# Fitting a minibinder to a Listeria prophage regulator

An arginine juts from a loop in prophage P1 protein 11, a phage transcription regulator from Listeria. It is the most conspicuous residue of a polar site otherwise rich in serine, threonine and amide side chains.

The target sequence, possibly one domain of the protein, is: MNDHELIFERLYFLLRERNLTMNRLATLSGLRQSTLSSLEARPTGVPKADTIRLICQALEISVHEFLDFPPYNEVER

The starting binder, of 92 residues, is: GLTAKERAKAAGDKAEAILKEVSDALEEAFEGRPDMLQRINKIQNEAARKIVEIQEEAEAAEEEEELEEAIRRYLEVVEDHKAKMGALLPDL

Predicted complex (target, then binder):
Amino acid sequence: MNDHELIFERLYFLLRERNLTMNRLATLSGLRQSTLSSLEARPTGVPKADTIRLICQALEISVHEFLDFPPYNEVER
Amino acid sequence: GLTAKERAKAAGDKAEAILKEVSDALEEAFEGRPDMLQRINKIQNEAARKIVEIQEEAEAAEEEEELEEAIRRYLEVVEDHKAKMGALLPDL
């Protein structure tokens, strides 16, 4: 899976866990849903760090928790 | 008057605002119903993807007729979205 797929799969998981819609996430984060939809529609679209921070603030988690899954929570030696 | 590009942008912005208003109302009405919120989410996401597609086509438009077509398509997205959301109301 590429970074695009990993990030959006994680986002969908967190939204489902919290019974949140994408519409509600956009409202809580101060983003337009069209902004999120454009990133999702692009095969390599990955949110920038500031977008991730706004999403995490809306979800009431840290960026560390958002990325706490493979491969982002690992360091290859 | 407004140019065709300005009218198309305004129509897209208005369409997105209406989609949000309708989805907000349905999400409030079905609060506490996770299965219904998932159905609402799918309907809203479908409409939002269509808005982005129309926006991209309008931005690439070379002819005024393409911009007028985008305006008509925004209205169609709004009406379809309202119809799909309205179909959920009997489950309240």

Nothing here has been tested at the bench: all structures and effects on binding are computed. Each trial alters the binder and compares the result with the parent, the best design so far. The binder meets the target with its first and second helices.

## Target Gln33 and the binder's far side

Trial 1 makes the change K20Q/Q44E. Binder Lys20, in helix 1, hydrogen-bonds to target Thr27, while Gln44, in helix 2, bonds to and rests against target Gln33. The predicted hold on the target is far looser. Gln20 keeps its bond, but Glu44 leaves Gln33 for target Asn23, and binder Glu16 loses its bond to the target's Ser34 backbone. Trading an amide for a carboxylate, which cannot donate a hydrogen bond, may contribute.

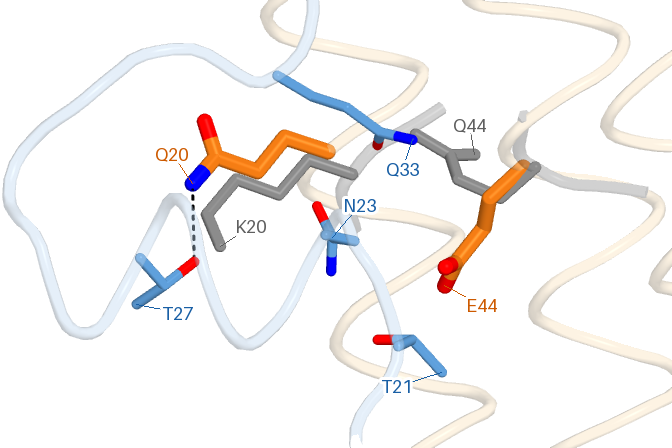
K20Q/Q44E beside target Thr21, Asn23, Thr27 and Gln33, with old side chains gray, new ones orange and target residues blue. Dashes in these pictures mark polar contacts in a single prediction; the text counts only contacts that most of the models share.

Trial 2, L75R/D91Y, alters helix 3 residues that have no steady contact with the target. The model reports improved binding. Neither new residue engages the target either, so the contacts do not explain the gain. Both changes enter the parent.

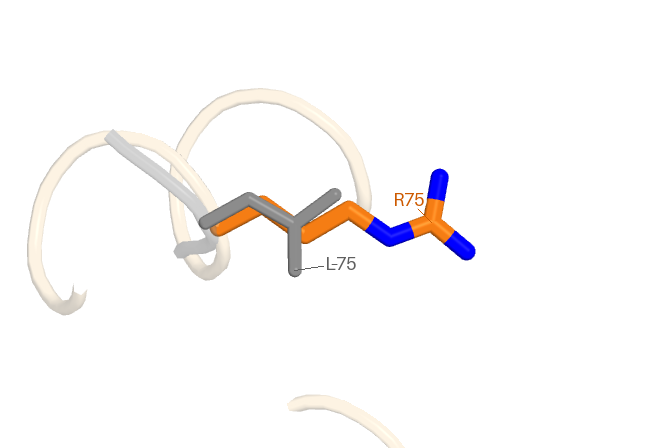
L75R, with no target residue near enough to draw.

Trial 3, Q44N/E65G, shortens the binder amide facing target Gln33 and removes a noncontacting side chain from helix 3. In predicted binding, the variant is on par with the parent, which is retained. Asn44 still bonds to Gln33, although it no longer packs there, suggesting that the amide matters more than its length.

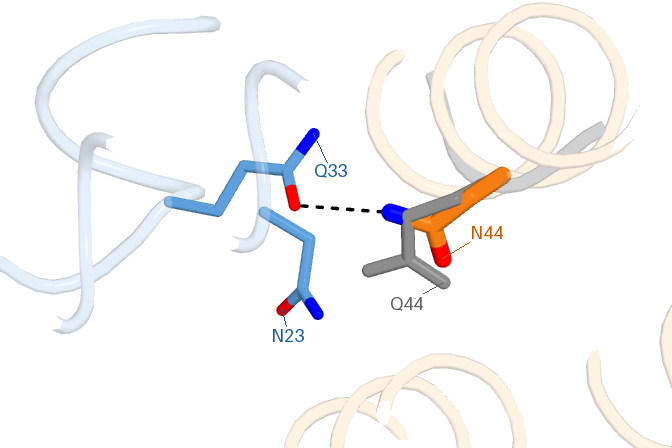
Q44N near target Asn23 and Gln33.

## The patch around target Thr21 and Asn23

Trial 4 is E27M/N45Y. Binder Glu27, in helix 1, hydrogen-bonds to target Thr21 and Asn23 and lies against Thr21; Asn45, in helix 2, bonds to target Gln33. Swap in this pair and the binder is expected to be much weaker. No reliable pose emerges. Methionine is a poor substitute for a carboxylate as a bond acceptor, and tyrosine may be too bulky.

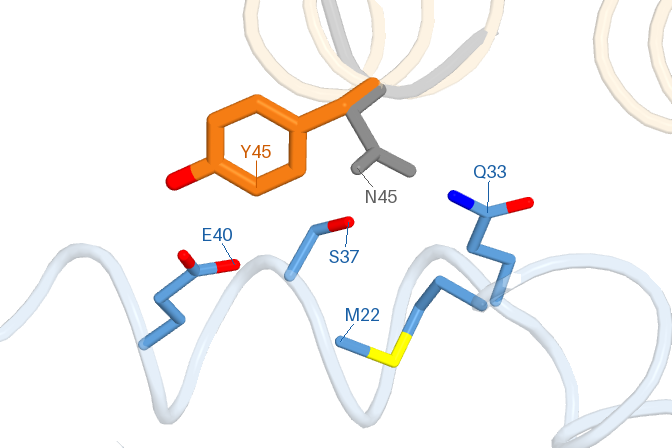
N45Y overlaid on the parent's pose, with target Met22, Gln33, Ser37 and Glu40.

Trial 5, D24L/Q44G, replaces the binder's helix 1 aspartate that bonds to target Asn23, along with the glutamine facing target Gln33. The modelled grip is much looser. The binder cannot be placed with confidence, plausibly because neither new side chain can hydrogen-bond.

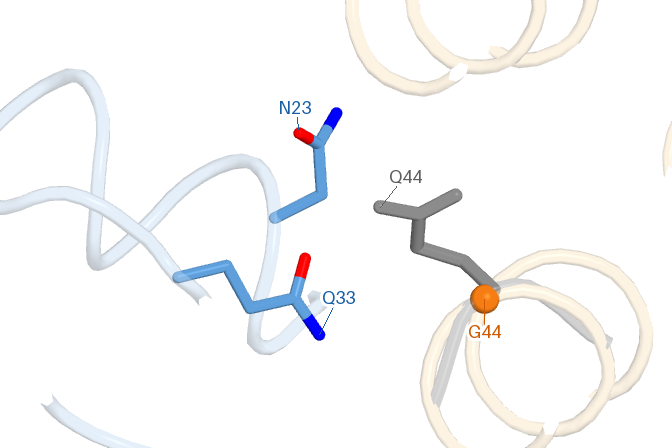
Q44G overlaid on the parent's pose, near target Asn23 and Gln33.

Trial 6, D24S/N41L, changes the same aspartate and binder Asn41, which reaches from helix 2 to lie on target Thr21 and bond to the Met22 backbone. Computed binding is severely impaired, and the pose is uncertain. Leucine resembles asparagine in size but offers the backbone no polar partner, while serine may fall short of target Asn23.

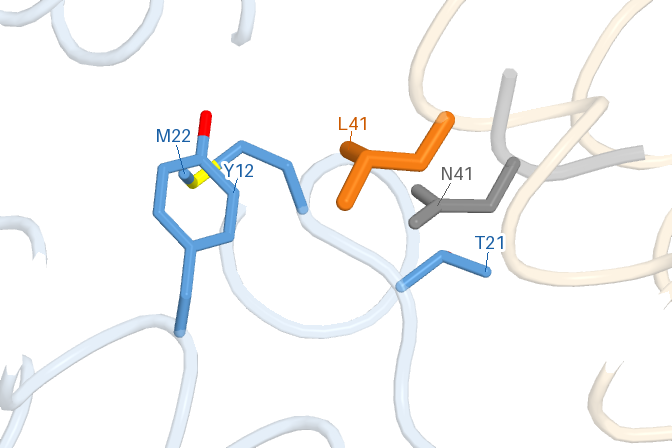
N41L beside target Tyr12, Thr21 and Met22.

Trial 7, E27R/L37I, alters binder Glu27, the partner of target Thr21 and Asn23, and Leu37, which grazes target Asn19 and Thr21 from helix 2. As a binder, this variant is predicted to be far inferior to the parent. It finds no dependable position. Arginine replaces an acceptor with a donor and could bring positive charge near target Arg24.

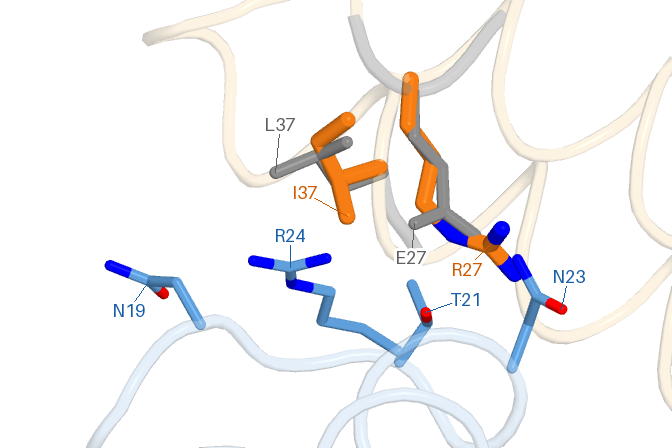
E27R/L37I overlaid on the parent's pose, with target Asn19, Thr21, Asn23 and Arg24.

Trial 8 makes K14R/Q55M, in helices 1 and 2, where neither old residue steadily touches the target. With these in place, the binder is predicted to be stronger. Arg14 remains out of contact and Met55 just brushes target Ser34. That touch may help, but it is a thin explanation. Both changes are carried forward.

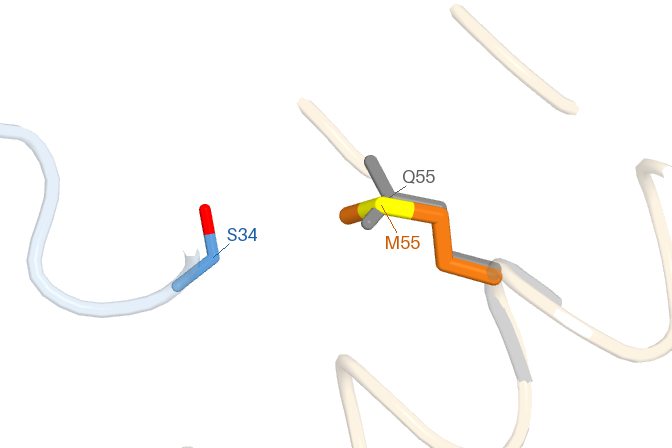
Q55M beside target Ser34.

Trial 9, D24N/Q38R, changes the binder aspartate bonded to target Asn23 and a helix 2 glutamine that skims target Arg16. The expected hold is far looser, with no trustworthy pose. Asparagine preserves aspartate's shape without its charge, which may weaken the bond, and binder Arg38 could repel Arg16.

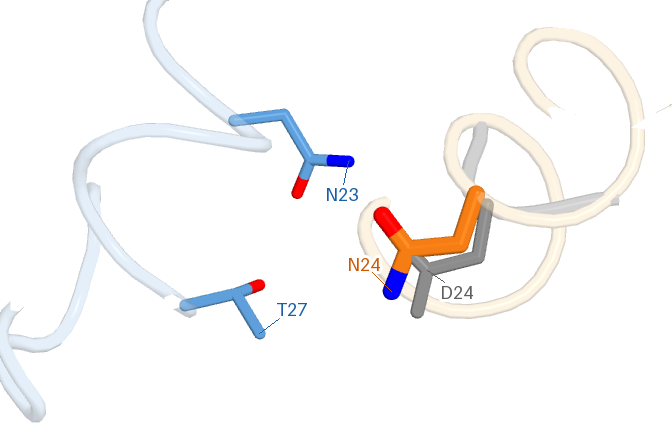
D24N overlaid on the parent's pose, near target Asn23 and Thr27.

Trial 10 is D13W/E27S. Binder Asp13, in helix 1, forms a salt bridge with the target's loop arginine, Arg32, and Glu27 spans target Thr21 and Asn23. The model gives greatly impaired binding and no settled arrangement. Tryptophan cannot form the salt bridge, and serine probably lacks glutamate's reach.

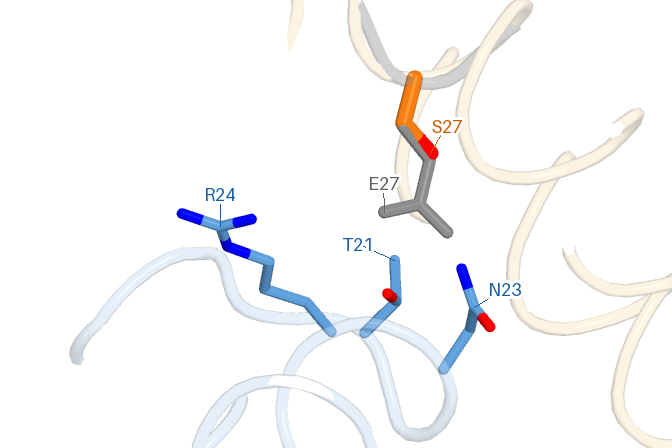
E27S overlaid on the parent's pose, with target Thr21, Asn23 and Arg24.

## Target Arg32 and the neighboring patches

Trial 11, E16D/A48G, trims two binder side chains. Glu16, in helix 1, forms a salt bridge with target Arg32, bonds to the side chain and backbone of Ser34, and packs against both residues. Ala48, in helix 2, rests on target Gln33. Predicted binding falls far below the parent's.

Asp16 keeps the Ser34 bonds but loses the salt bridge, and Gly48 only grazes the nearby serines. The binder shifts, gaining bonds to target Tyr12 and Glu40 while giving up packing at Asn19 and Thr21. New hydrogen bonds need not make a better interface.

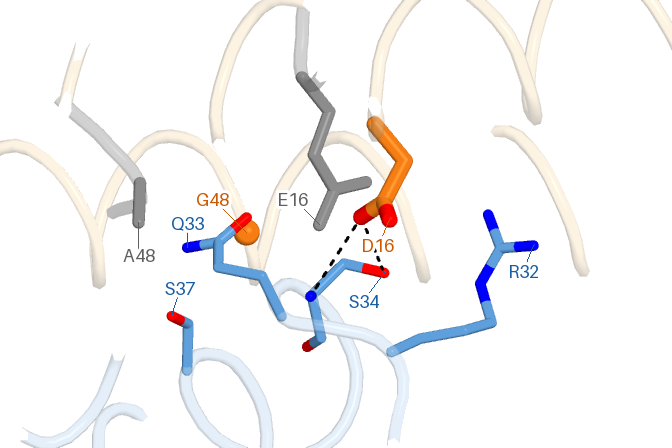
E16D/A48G with target Arg32, Gln33, Ser34 and Ser37.

Trial 12, E27H/L37I, returns to the binder glutamate bonded to target Thr21 and Asn23 and the leucine skimming target Asn19 and Thr21. Put these in and the modelled binder is much weaker, without a convincing pose. Histidine can hydrogen-bond, but its ring presumably cannot reproduce the carboxylate's geometry or charge.

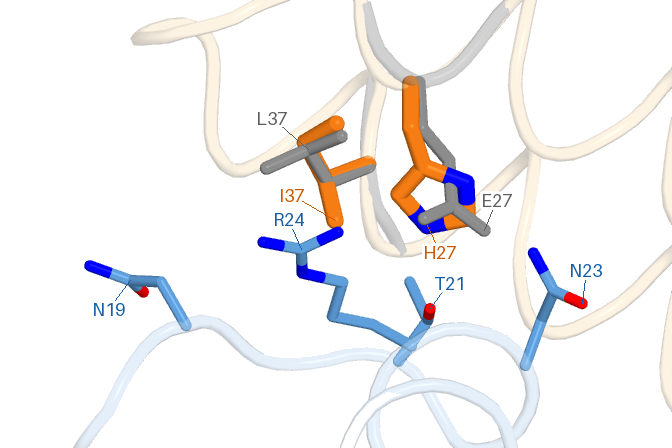
E27H/L37I overlaid on the parent's pose, with target Asn19, Thr21, Asn23 and Arg24.

Trial 13, E27D/A48K, shortens that same glutamate and replaces the binder alanine lying on target Gln33. The computed hold is far looser, and the placement is unresolved. Aspartate keeps the charge but may not reach target Thr21 and Asn23. Lysine could equally be responsible, since it brings a charge into a packing position.

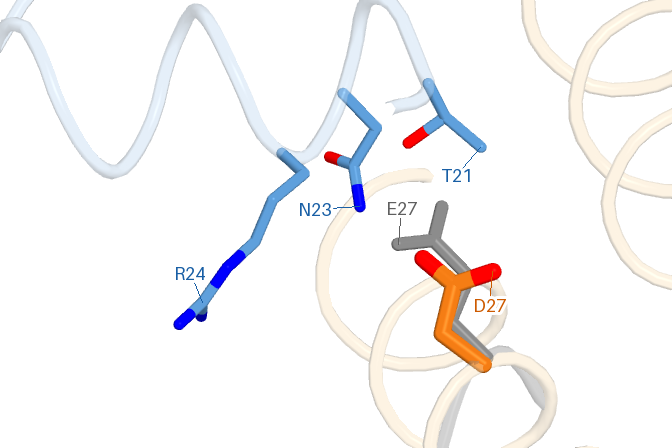
E27D overlaid on the parent's pose, with target Thr21, Asn23 and Arg24.

Trial 14, E16W/N45L, replaces the binder glutamate that engages target Arg32 and Ser34 and the asparagine bonded to target Gln33. The prediction is sharply impaired binding. In a shifted pose, Trp16 lies on target Ser34 and Ser37, and Leu45 on target Glu40 and Ala41. The binder also loses the salt bridge from Asp13 and the bond from Gln44. Added packing apparently cannot replace this polar network.

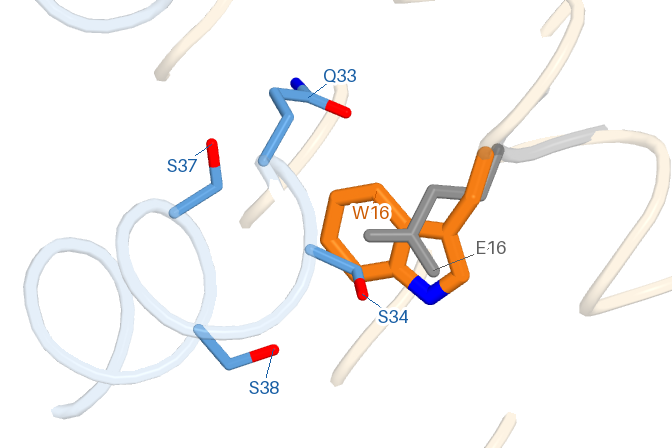
E16W with target Gln33, Ser34, Ser37 and Ser38, the parent overlaid on the new pose.

## The target's serine-rich helix

Trial 15 is S23Y/V52L. Binder Ser23, in helix 1, lightly touches target Asn23, and Val52, in helix 2, nestles against target Ser34, Ser37 and Ser38. For binding, the variant is expected to be far inferior to the parent. No clear pose forms. Both replacements are larger, so crowding at either position is plausible.

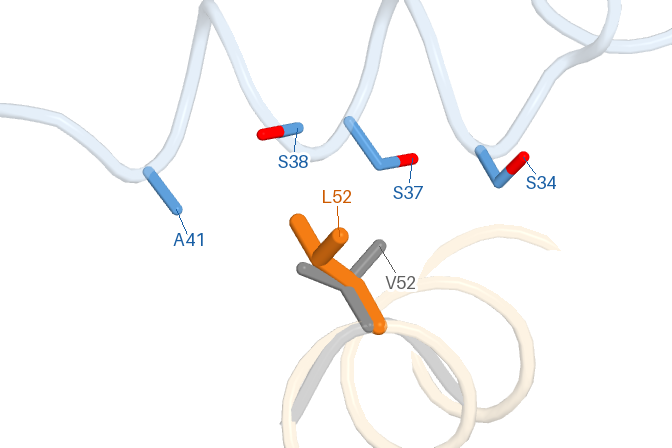
V52L overlaid on the parent's pose, with target Ser34, Ser37, Ser38 and Ala41.

Trial 16, P34K/N45D, alters the binder's helix 2 proline resting on target Asn19 and the asparagine bonded to target Gln33. The exchange leaves a much weaker binder in the model. Lys34 keeps the packing and adds a bond to Asn19. Asp45, however, loses Gln33 and sits close to target Glu40, making repulsion between like charges a likely cause.

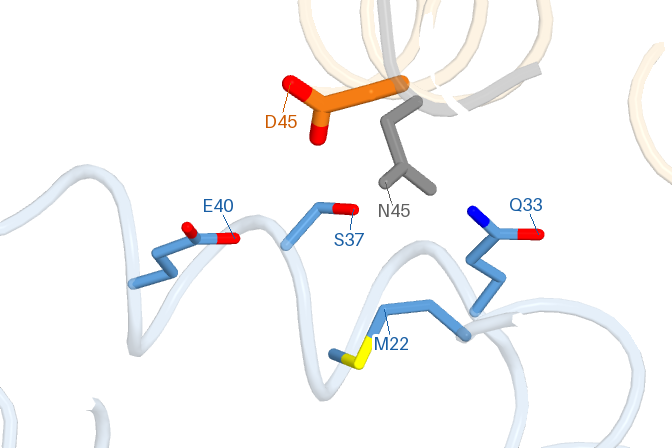
N45D with target Met22, Gln33, Ser37 and Glu40.

Trial 17 makes A48M/E53Q in helix 2, where Ala48 rests on target Gln33 and Glu53 has no steady contact. The predicted hold is tighter. Met48 covers both Gln33 and Ser34, while Gln53 stays clear of the target. Binder Met55 now packs on Ser34 and Lys20 gains a bond to target Asn23, although Gln44 no longer packs on Gln33. Flexible, uncharged methionine may fill spare room, but its effect is not isolated. This variant becomes the parent.

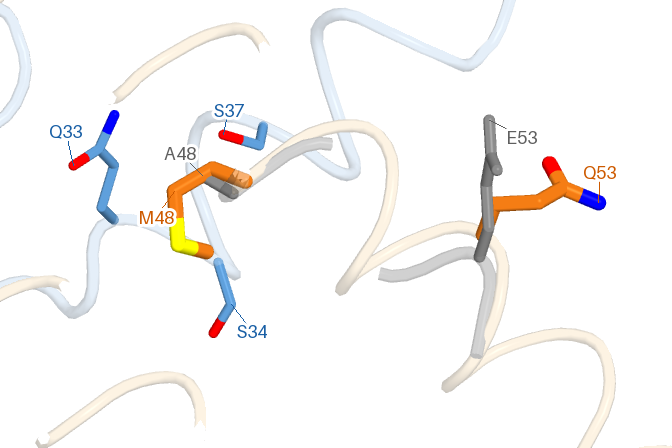
A48M/E53Q with target Gln33, Ser34 and Ser37.

Trial 18, K20E/M48Y, changes the binder lysine bonded to target Asn23 and Thr27 and the methionine covering target Gln33 and Ser34. Modelled binding is impaired. Tyr48 packs on the same residues, but Glu20 scarcely reaches its partners, and binder Glu16 loses its backbone bonds and its packing on target Arg32. The reversed charge or the rigid ring may unsettle its neighbors.

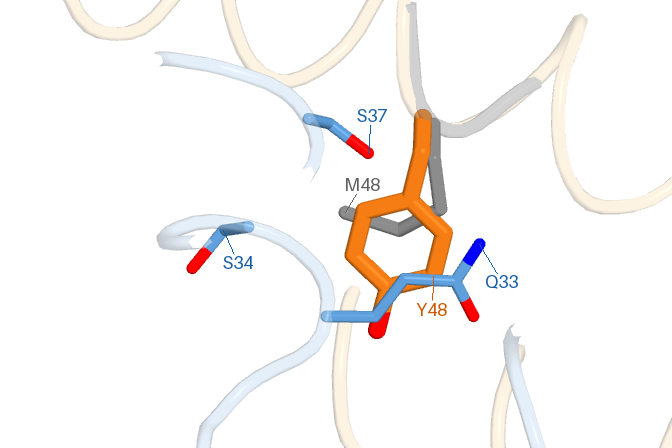
M48Y with target Gln33, Ser34 and Ser37.

Trial 19, D13E/V52Q, lengthens the binder aspartate paired with target Arg32 and replaces the valine against the target serines. The variant is predicted to bind far less well than the parent and has no secure pose. Glutamate may misalign the salt bridge, or glutamine, like leucine, may be too long for position 52.

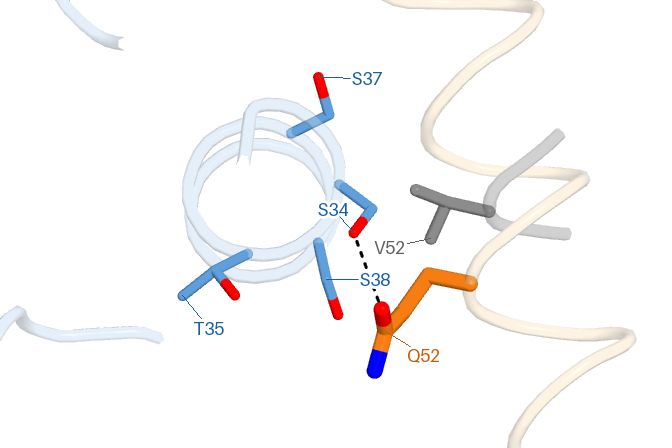
V52Q overlaid on the parent's pose, with target Ser34, Thr35, Ser37 and Ser38.

## The assembled interface

The best design comes from trial 17 and carries K14R/A48M/E53Q/Q55M/L75R/D91Y. It is predicted to bind far better than the start, with a confidently modelled interface.

Its sequence is: GLTAKERAKAAGDRAEAILKEVSDALEEAFEGRPDMLQRINKIQNEAMRKIVQIMEEAEAAEEEEELEEAIRRYREVVEDHKAKMGALLPYL

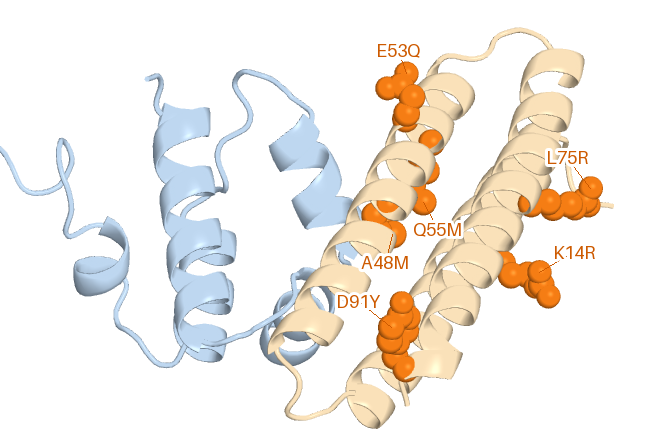
The final complex, with the target pale blue, the binder pale orange and side chains that differ from the start as orange spheres.

Because the changes came in pairs, lessons about single positions remain inferences. The predictions favor carboxylates of particular lengths along binder helix 1: Asp13 and Glu16 for target Arg32, with Glu16 also holding Ser34, and Asp24 and Glu27 for the patch at target Thr21 and Asn23. Between them, binder Lys20 donates bonds to target Asn23 and Thr27.

On helix 2, they favor neutral amides: Asn41 for the target's Met22 backbone, and Asn45 with glutamine or asparagine at 44 for target Gln33. Nonpolar packing comes from binder Pro34 on target Asn19, and from Met48, compact Val52 and Met55 around target Ser34. Binder Glu56 adds a salt bridge to target Arg42.

The predictions argue against replacing the polar partners with hydrophobic residues, resizing the carboxylates, enlarging position 52, or placing an acid at 45, beside target Glu40. They favor keeping the polar network intact and adding flexible, uncharged packing alongside it.